Engineer: The target is 2-C-methyl-D-erythritol 4-phosphate cytidylyltransferase from Bacteroidota: MNSNLHYIVVAGGSGKRMQTSVPKQYLLLGKIPLIAVTINRLFEAFPEAKCTVVIAEKDQNHWNNASRFIKPEIVVNVAFGGPERFHSVKSALGFVGPNEIVAIHDAVRPLVSTDVLKNGFRVASNSGTAIPVVELCESLREIDGALSKHVDRSHYRLCQTPQFFKSELLLNAYRQSYLHNFTDDATVVEAAGHVIRLIEGNRENIKITTPADLAFAEALLTNTK

The starting design is a 63-residue minibinder: MTITFDIPAEARDALMEAVREANIELYRRANADDPDGTYRPRLVFVARFNDDGSVRVELTLVD

A model of the two together, with the target as the first chain:
């Protein structure tokens, strides 16, 4: 079976860090570096996918160590990131071929479900884009200076990754100049004039940003598949 | 140990497949000699495009 899926795993650039000397994507989740857990999870759904990981060049020793924990049959191409997430993704696009589905994923999201991966690939293959989202569980207030007002949260969703795109749409969209409101890949592609299709994400697919998040993810890994 | 060389862009996929095969063999040999898993060698593949469209490759054996 020929899979045309290409993962881009974003793990570097000038992004935020936990207050440790080790960047968070290289901290252990259980006994395995977080980024390796993430990459191994992605390949459970699509063992024949291609993978490009984007790292900060200064982190290459951390990456070298973490890569030992990736399944040996998984070949990962390394690209070096830039000052913003936009530039980091763009640095990997030279490795993206025609007629691929590209799934752009945060290295610190180890708990994406196989169902989300399969649905994202299918929907993007049919429609061009697929963005996993989950509902908000908390009430929202819109801020206006010192004031605030109620917002109907049923009109909003929280975006996750991987974000799936036909390669031609994604490559065209990344020819735009960087804008500060390009906070995810969906905003870049939408700004190029393409429709963003939403799919259901999974609540467990959190972005790990704190030590508490690591503890939560470790507990979930012992109880989920 | 790192070696650096240039390849044509169209050769990149074939080289990545060779690296996959090497990594599978490296893992098999290491696991046979040290099943506790303290020795985990891997070829790390890094690629950058040159201005002329060819690809600069760095292969690092991490052990």
């Amino acid at each position: 079976m020929n899979s045309n899926l290409h993962y881009i795993v974003v793990a570097g650039g000038s992004g935020k860090r936990m207050q440790t000397s080790v960047p968070k994507q290289y901290l252990l989740l259980g006994k395995i570096p977080l980024i390796a857990v993430t990459i191994n999870r992605l390949f459970e759904a699509f063992p024949e996918a291609k993978c490009t990981v984007v790292i900060a060049e200064k982190d290459q020793n951390h990456w070298n160590n973490a890569s030992r924990f990736i399944k040996p049959e998984i070949v990962v191409n390394v690209a070096f990131g830039g000052p913003e997430r936009f530039h980091s993704v763009k640095s990997a696009l030279g490795f993206v071929g025609p007629n691929e589905i590209v799934a752009i994923h945060d290295a610190v999201r180890p708990l994406v479900s196989t169902d989300v991966l399969k649905n994202g690939f299918r929907v993007a293959s049919n429609s061009g884009t697929a963005i996993p989202v989950v509902e908000l569980c908390e009430s929202l207030r819109e801020i206006d200076g010192a004031l605030s007002k109620h917002v109907d949260r049923s009109h909003y969703r929280l975006c996750q990754t991987p974000q799936f795109f036909k390669s031609e749409l994604l490559l065209n969209a990344y020819r735009q100049s960087y804008l500060h409101n390009f906070t995810d890949d969906a905003t870049v592609v939408e700004a190029a004039g393409h429709v963003i299709r939403l799919i259901e994400g999974n609540r467990e697919n959190i972005k790990i940003t704190t030590p508490a998040d690591l503890a939560f993810a470790e507990a979930l890994l012992t109880n989920t598949k | 140990m790192t070696i650096t060389f240039d390849i044509p862009a169209e050769a990149r996929d074939a080289l990545m497949e060779a690296v996959r095969e090497a990594n599978i063999e490296l893992y098999r040999r290491a696991n046979a000699d040290d099943p506790d898993g303290t020795y985990r060698p891997r070829l790390v593949f890094v690629a950058r495009f040159n201005d002329d469209g060819s690809v600069r490759v760095e292969l690092t054996l991490v052990d």

Where does it sit?

Analyst: Its second strand pairs with the target's strand at V78 and reaches F80 and F95, while its helix lies across the target's P72, E73 and V75. All structures and binding effects here are computed, not measured.

Engineer: Round one mutates N to K at position 23, a helix residue grazing the target's P72. What does that do to affinity?

Analyst: Lowers it sharply, by prediction. No reliable binding pose emerges, which so faint an original contact doesn't explain.

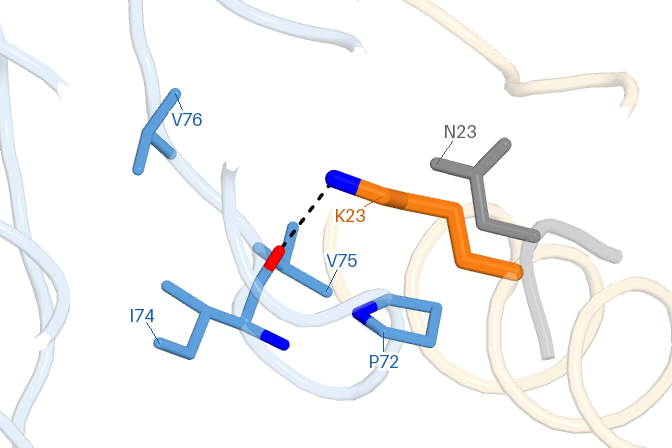
N to K at position 23 near the target's P72, I74, V75 and V76, with the old side chain gray, the new one orange and target residues blue. These views use one predicted model apiece and draw its polar contacts as dashes; the text follows the consensus of the predictions, so the two can differ.

Engineer: Next is I to F at position 24, where the helix rests against the target's P72 and E73. Keep it or drop it?

Analyst: Drop it; predicted binding suffers badly. The binder has no convincing placement, perhaps because a rigid ring fits poorly where the smaller isoleucine sat.

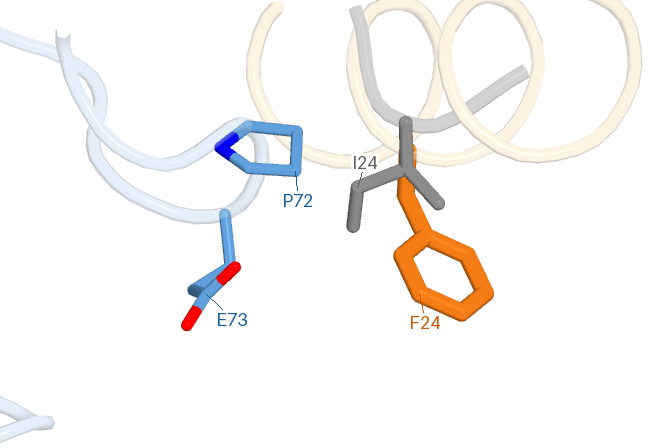
I to F at position 24, beside the target's P72 and E73.

Engineer: Now R to I at position 42, R to Y at 48 and D to N at 63. The binder's R42 hydrogen-bonds to the target backbone at S67, I70 and I74, R48 salt-bridges to the target's E57 and touches F80, and D63 brushes its R68. Which way does affinity move?

Analyst: Steeply downward in the model, with no dependable pose. Isoleucine cannot make those side-chain hydrogen bonds, nor tyrosine that salt bridge, though neither loss is tested alone.

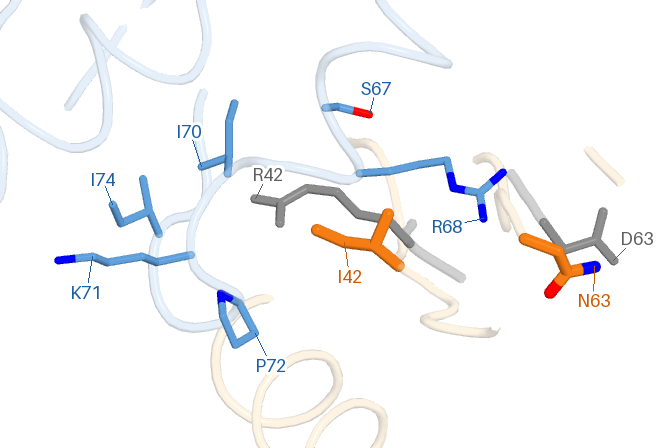
R to I at position 42 and D to N at 63, with target residues including S67, R68, I70 and I74.

Engineer: Take N to F at position 23, R to D at 40 and F to M at 45. The binder's N23 skims the target's P72, R40 leans on its R68, and F45 touches N77 while pairing backbones with V78. Your prediction?

Analyst: Affinity likely falls a long way. The complex is too uncertain to read contacts from, and any of the three could be responsible.

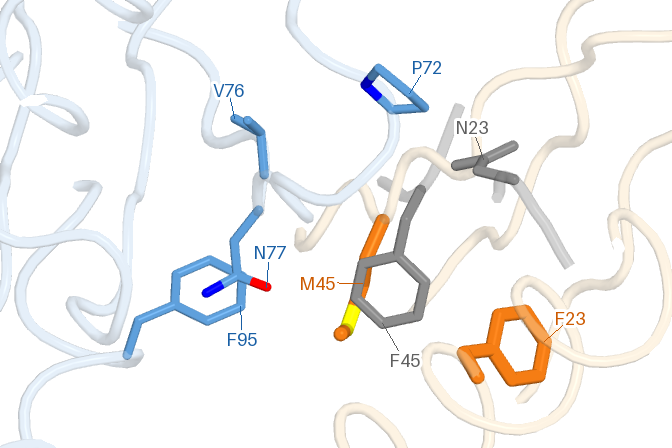
F to M at position 45 and N to F at 23, with the target's P72, V76, N77 and F95.

Engineer: What about M to A at position 16, E to R at 21 and F to P at 49? The binder's M16 covers the target's V75, E21 has no stable contact, and F49 lies against the target's G94 and F95.

Analyst: They lower predicted affinity. Alanine hardly reaches V75, arginine finds no partner, proline keeps only F95, and the binder's I24 loses P72. Reduced nonpolar contact is a plausible cause, and proline also suits strands poorly.

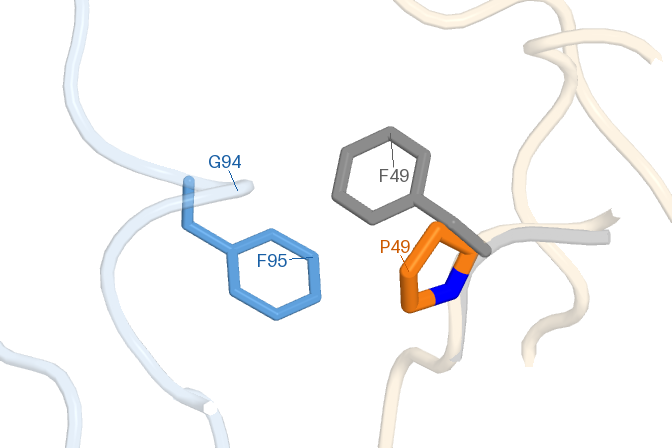
F to P at position 49, by the target's G94 and F95.

Engineer: Would you keep Y to E at position 39, a loop residue with no lasting target contact?

Analyst: Keep it; predicted binding improves, making this the current lead. Glutamate has no steady partner either, but the binder's R40 gains a backbone hydrogen bond to the target's R68, while I24 loses P72. The benefit may come indirectly, through how the loop sits.

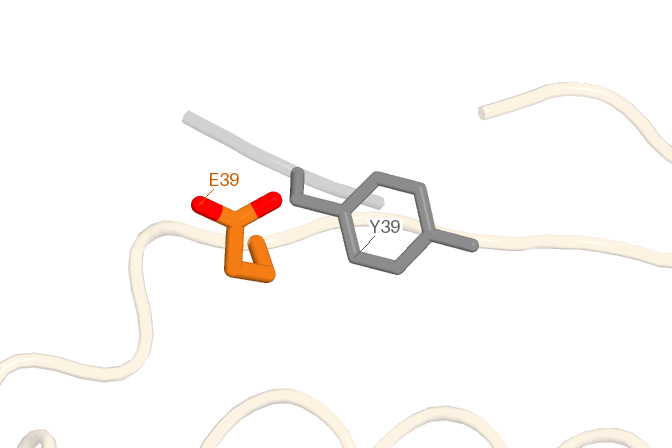
Y to E at position 39, with no target residue close enough to draw.

Engineer: On that lead, try I to Q at position 24, F to L at 45 and R to E at 48. The old residues contact the target's E73, its N77 and V78, and its E57 and F80, respectively. Where does affinity go?

Analyst: Far downward, as computed, and no trustworthy pose remains. Glutamate at 48 could repel the target's E57, but the other mutations may matter as much.

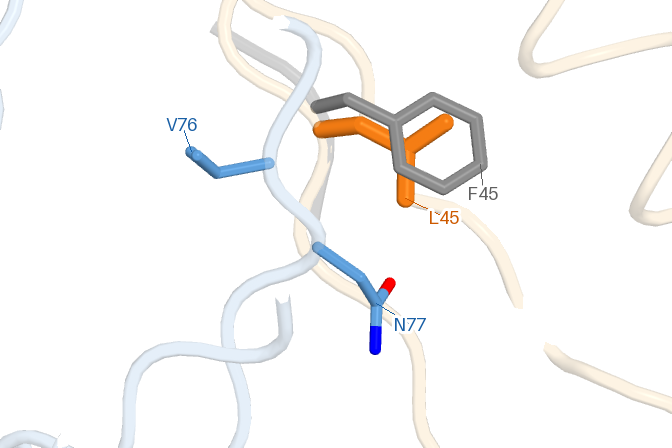
F to L at position 45, near the target's V76 and N77.

Engineer: Predict the shift for I to M at position 24, F to W at 49 and D to L at 63. The old residues meet the target's E73, its G94 and F95, and, faintly, its R68.

Analyst: Downward; affinity likely drops. Methionine keeps E73, tryptophan trades its partners for the target's S91, and leucine's backbone bonds to R68. The binder's strand gains contacts, but its R40 loses R68. Leaving F95 may contribute, though that isn't isolated.

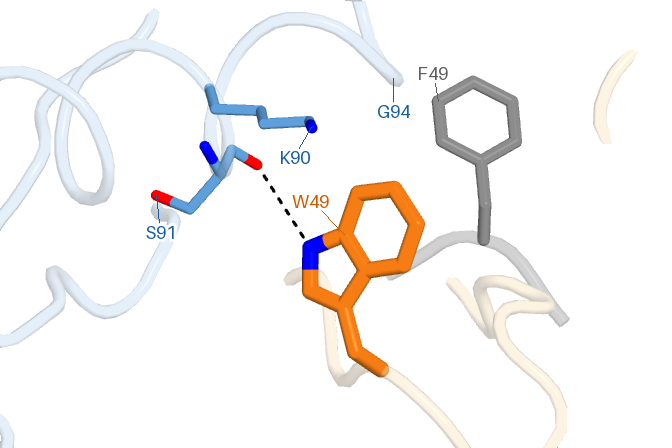
F to W at position 49, with the old binder overlaid on the new pose, near the target's K90, S91 and G94.

Engineer: The binder's helix residue D13 forms a salt bridge with the target's K50 in the current lead. What does D to N at position 13 do?

Analyst: It weakens predicted binding greatly. Asparagine holds no steady contact, the pose shifts, and the binder's M16, V19 and R40 lose contacts. The negative charge probably helps position this version of the binder.

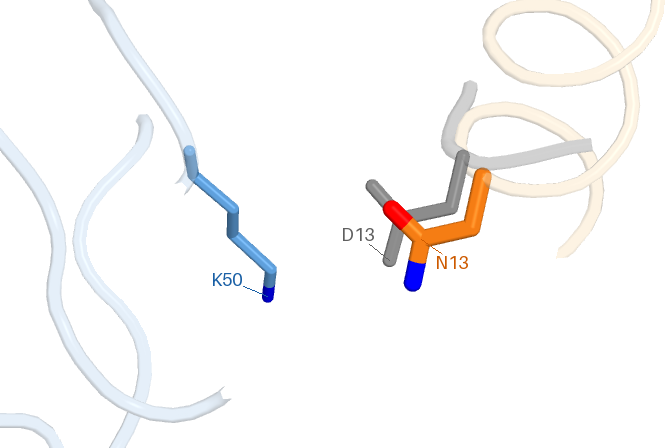
D to N at position 13, with the target's K50.

Engineer: Keep or drop I to D at position 24, where isoleucine touches the target's E73?

Analyst: Drop it; modelled binding is far worse. Aspartate only skims the target's P72 and E73. It likely gives up nonpolar contact while bringing like charges together.

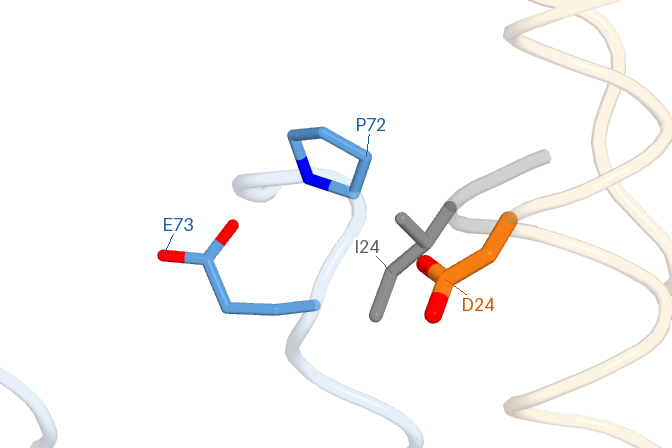
I to D at position 24, next to the target's P72 and E73.

Engineer: Now R to F at position 12, R to A at 40 and F to Y at 45. The binder's R12 touches the target's F95, R40 meets its R68 and F69, and F45 contacts N77 and V78. Which direction?

Analyst: Upward in the predictions, so all three enter the current lead. F12 contacts the target's N77 and F95, A40 pairs backbones with R68, and Y45 lies against V75 and N77, hydrogen-bonding to the latter. The binder's N23 and I24 pick up P72 and its E39 reaches R68, although D13 loses its salt bridge. The added ring and hydroxyl may both help, but the credit can't be divided.

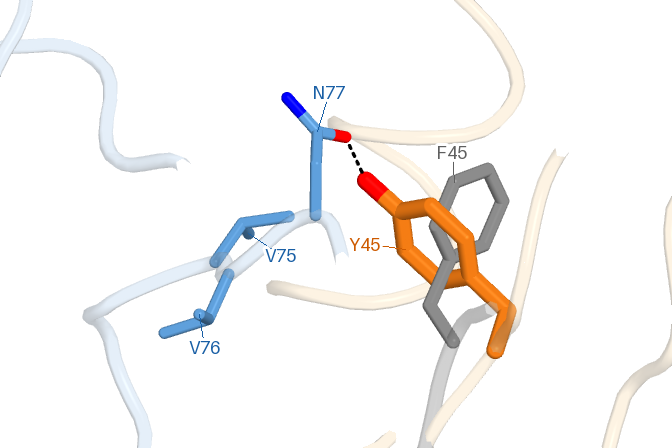
F to Y at position 45, with the target's V75, V76 and N77.

Engineer: The binder's loop residue T38 sits against the target's I32. Predict the effect of T to I at position 38.

Analyst: Affinity likely rises, and this becomes the current lead. Isoleucine contacts the target's K31 and F69 instead. Swapping a hydroxyl for hydrocarbon probably suits the aromatic ring and the lysine's nonpolar stem.

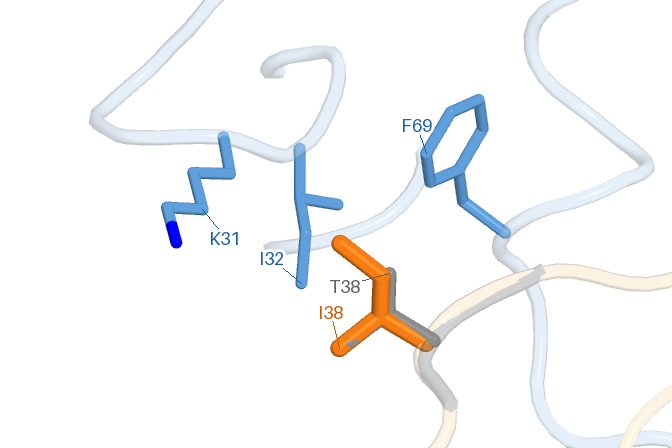
T to I at position 38, among the target's K31, I32 and F69.

Engineer: What does M to R at position 16 do, given that methionine covers the target's V75?

Analyst: Nothing meaningful; predicted affinity holds steady, so methionine stays. Arginine also reaches V75, suggesting that a long side chain suffices.

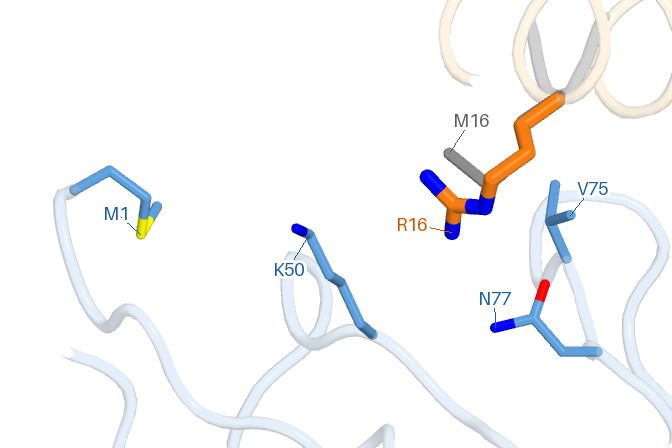
M to R at position 16, with the target's M1, K50, V75 and N77.

Engineer: Would you keep V to I at position 55, on the third strand, with no regular target contact?

Analyst: Either way; computed binding hardly shifts, and the lead keeps valine. Isoleucine makes no steady contact either, which probably explains it.

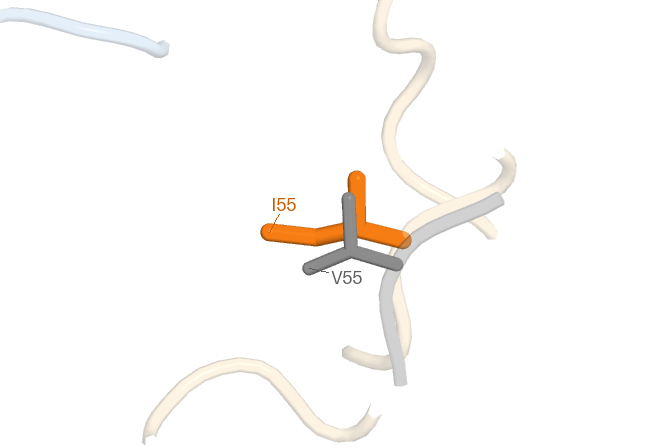
V to I at position 55, with no target residue near enough to show.

Engineer: Where does affinity move with D to E at position 13, now that aspartate has no stable partner?

Analyst: Essentially nowhere in the model, so aspartate remains. Glutamate preserves the charge and just brushes the target's K50, apparently too lightly to matter.

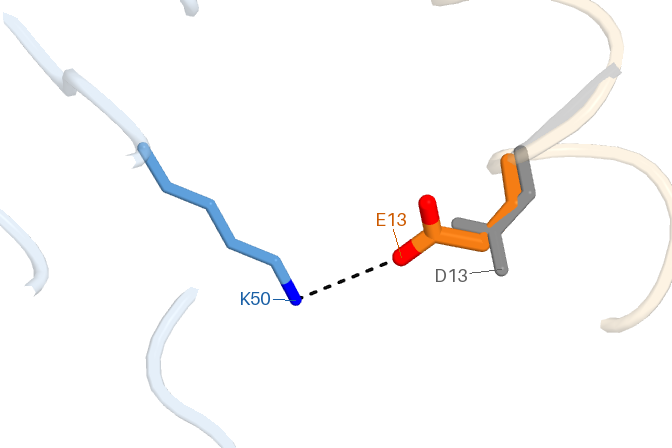
D to E at position 13, near the target's K50.

Engineer: And your prediction for D to V at position 63, the terminal residue grazing the target's R68?

Analyst: Affinity is likely unchanged, and the lead stands. Valine grazes R68 too, and the binder's R42 gains contact with it. This tip seems to contribute little.

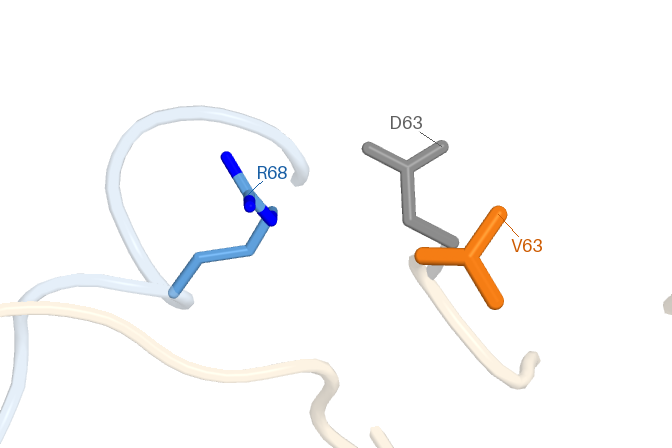
D to V at position 63, beside the target's R68.

Engineer: Which design is best overall?

Analyst: The round twelve lead, predicted to bind far better than the start, with a confidently modelled interface. It carries F12, I38, E39, A40 and Y45: MTITFDIPAEAFDALMEAVREANIELYRRANADDPDGIEAPRLVYVARFNDDGSVRVELTLVD

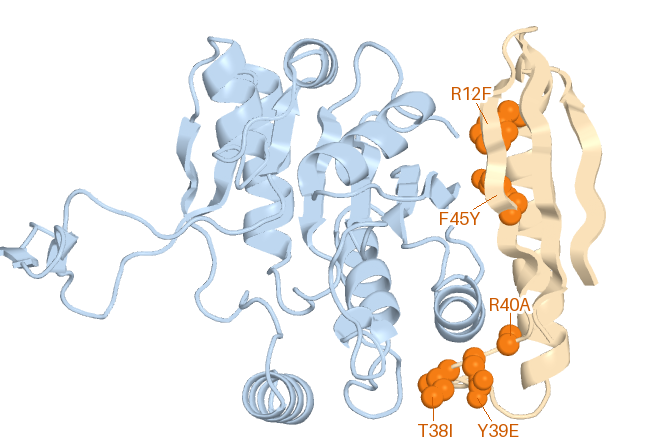
The final complex, with the target pale blue, the binder pale orange and side chains differing from the start as orange spheres.

Engineer: So what does this target want from a binder?

Analyst: The predictions favor nonpolar cover along the binder's helix: a long side chain at 16 over the target's V75, and isoleucine at 24 against P72 and E73. They favor a loop with hydrophobic I38 against the target's K31 and F69, and acidic E39, which ends up salt-bridged to R68 beside A40's backbone bond.

The best model also has the binder's R42 hydrogen-bonding to the target backbone, Y45 bonding to N77, V46 and R48 against F80, and phenylalanines at 12 and 49 against F95. Support for these is less direct, since none was changed alone.

The predictions argue against lysine at binder position 23, phenylalanine or aspartate at 24 and, at least while the salt bridge to the target's K50 is present, neutralizing D13. Every design that replaced I24, R42, R48 or F49 is predicted to bind worse, though usually with other mutations alongside.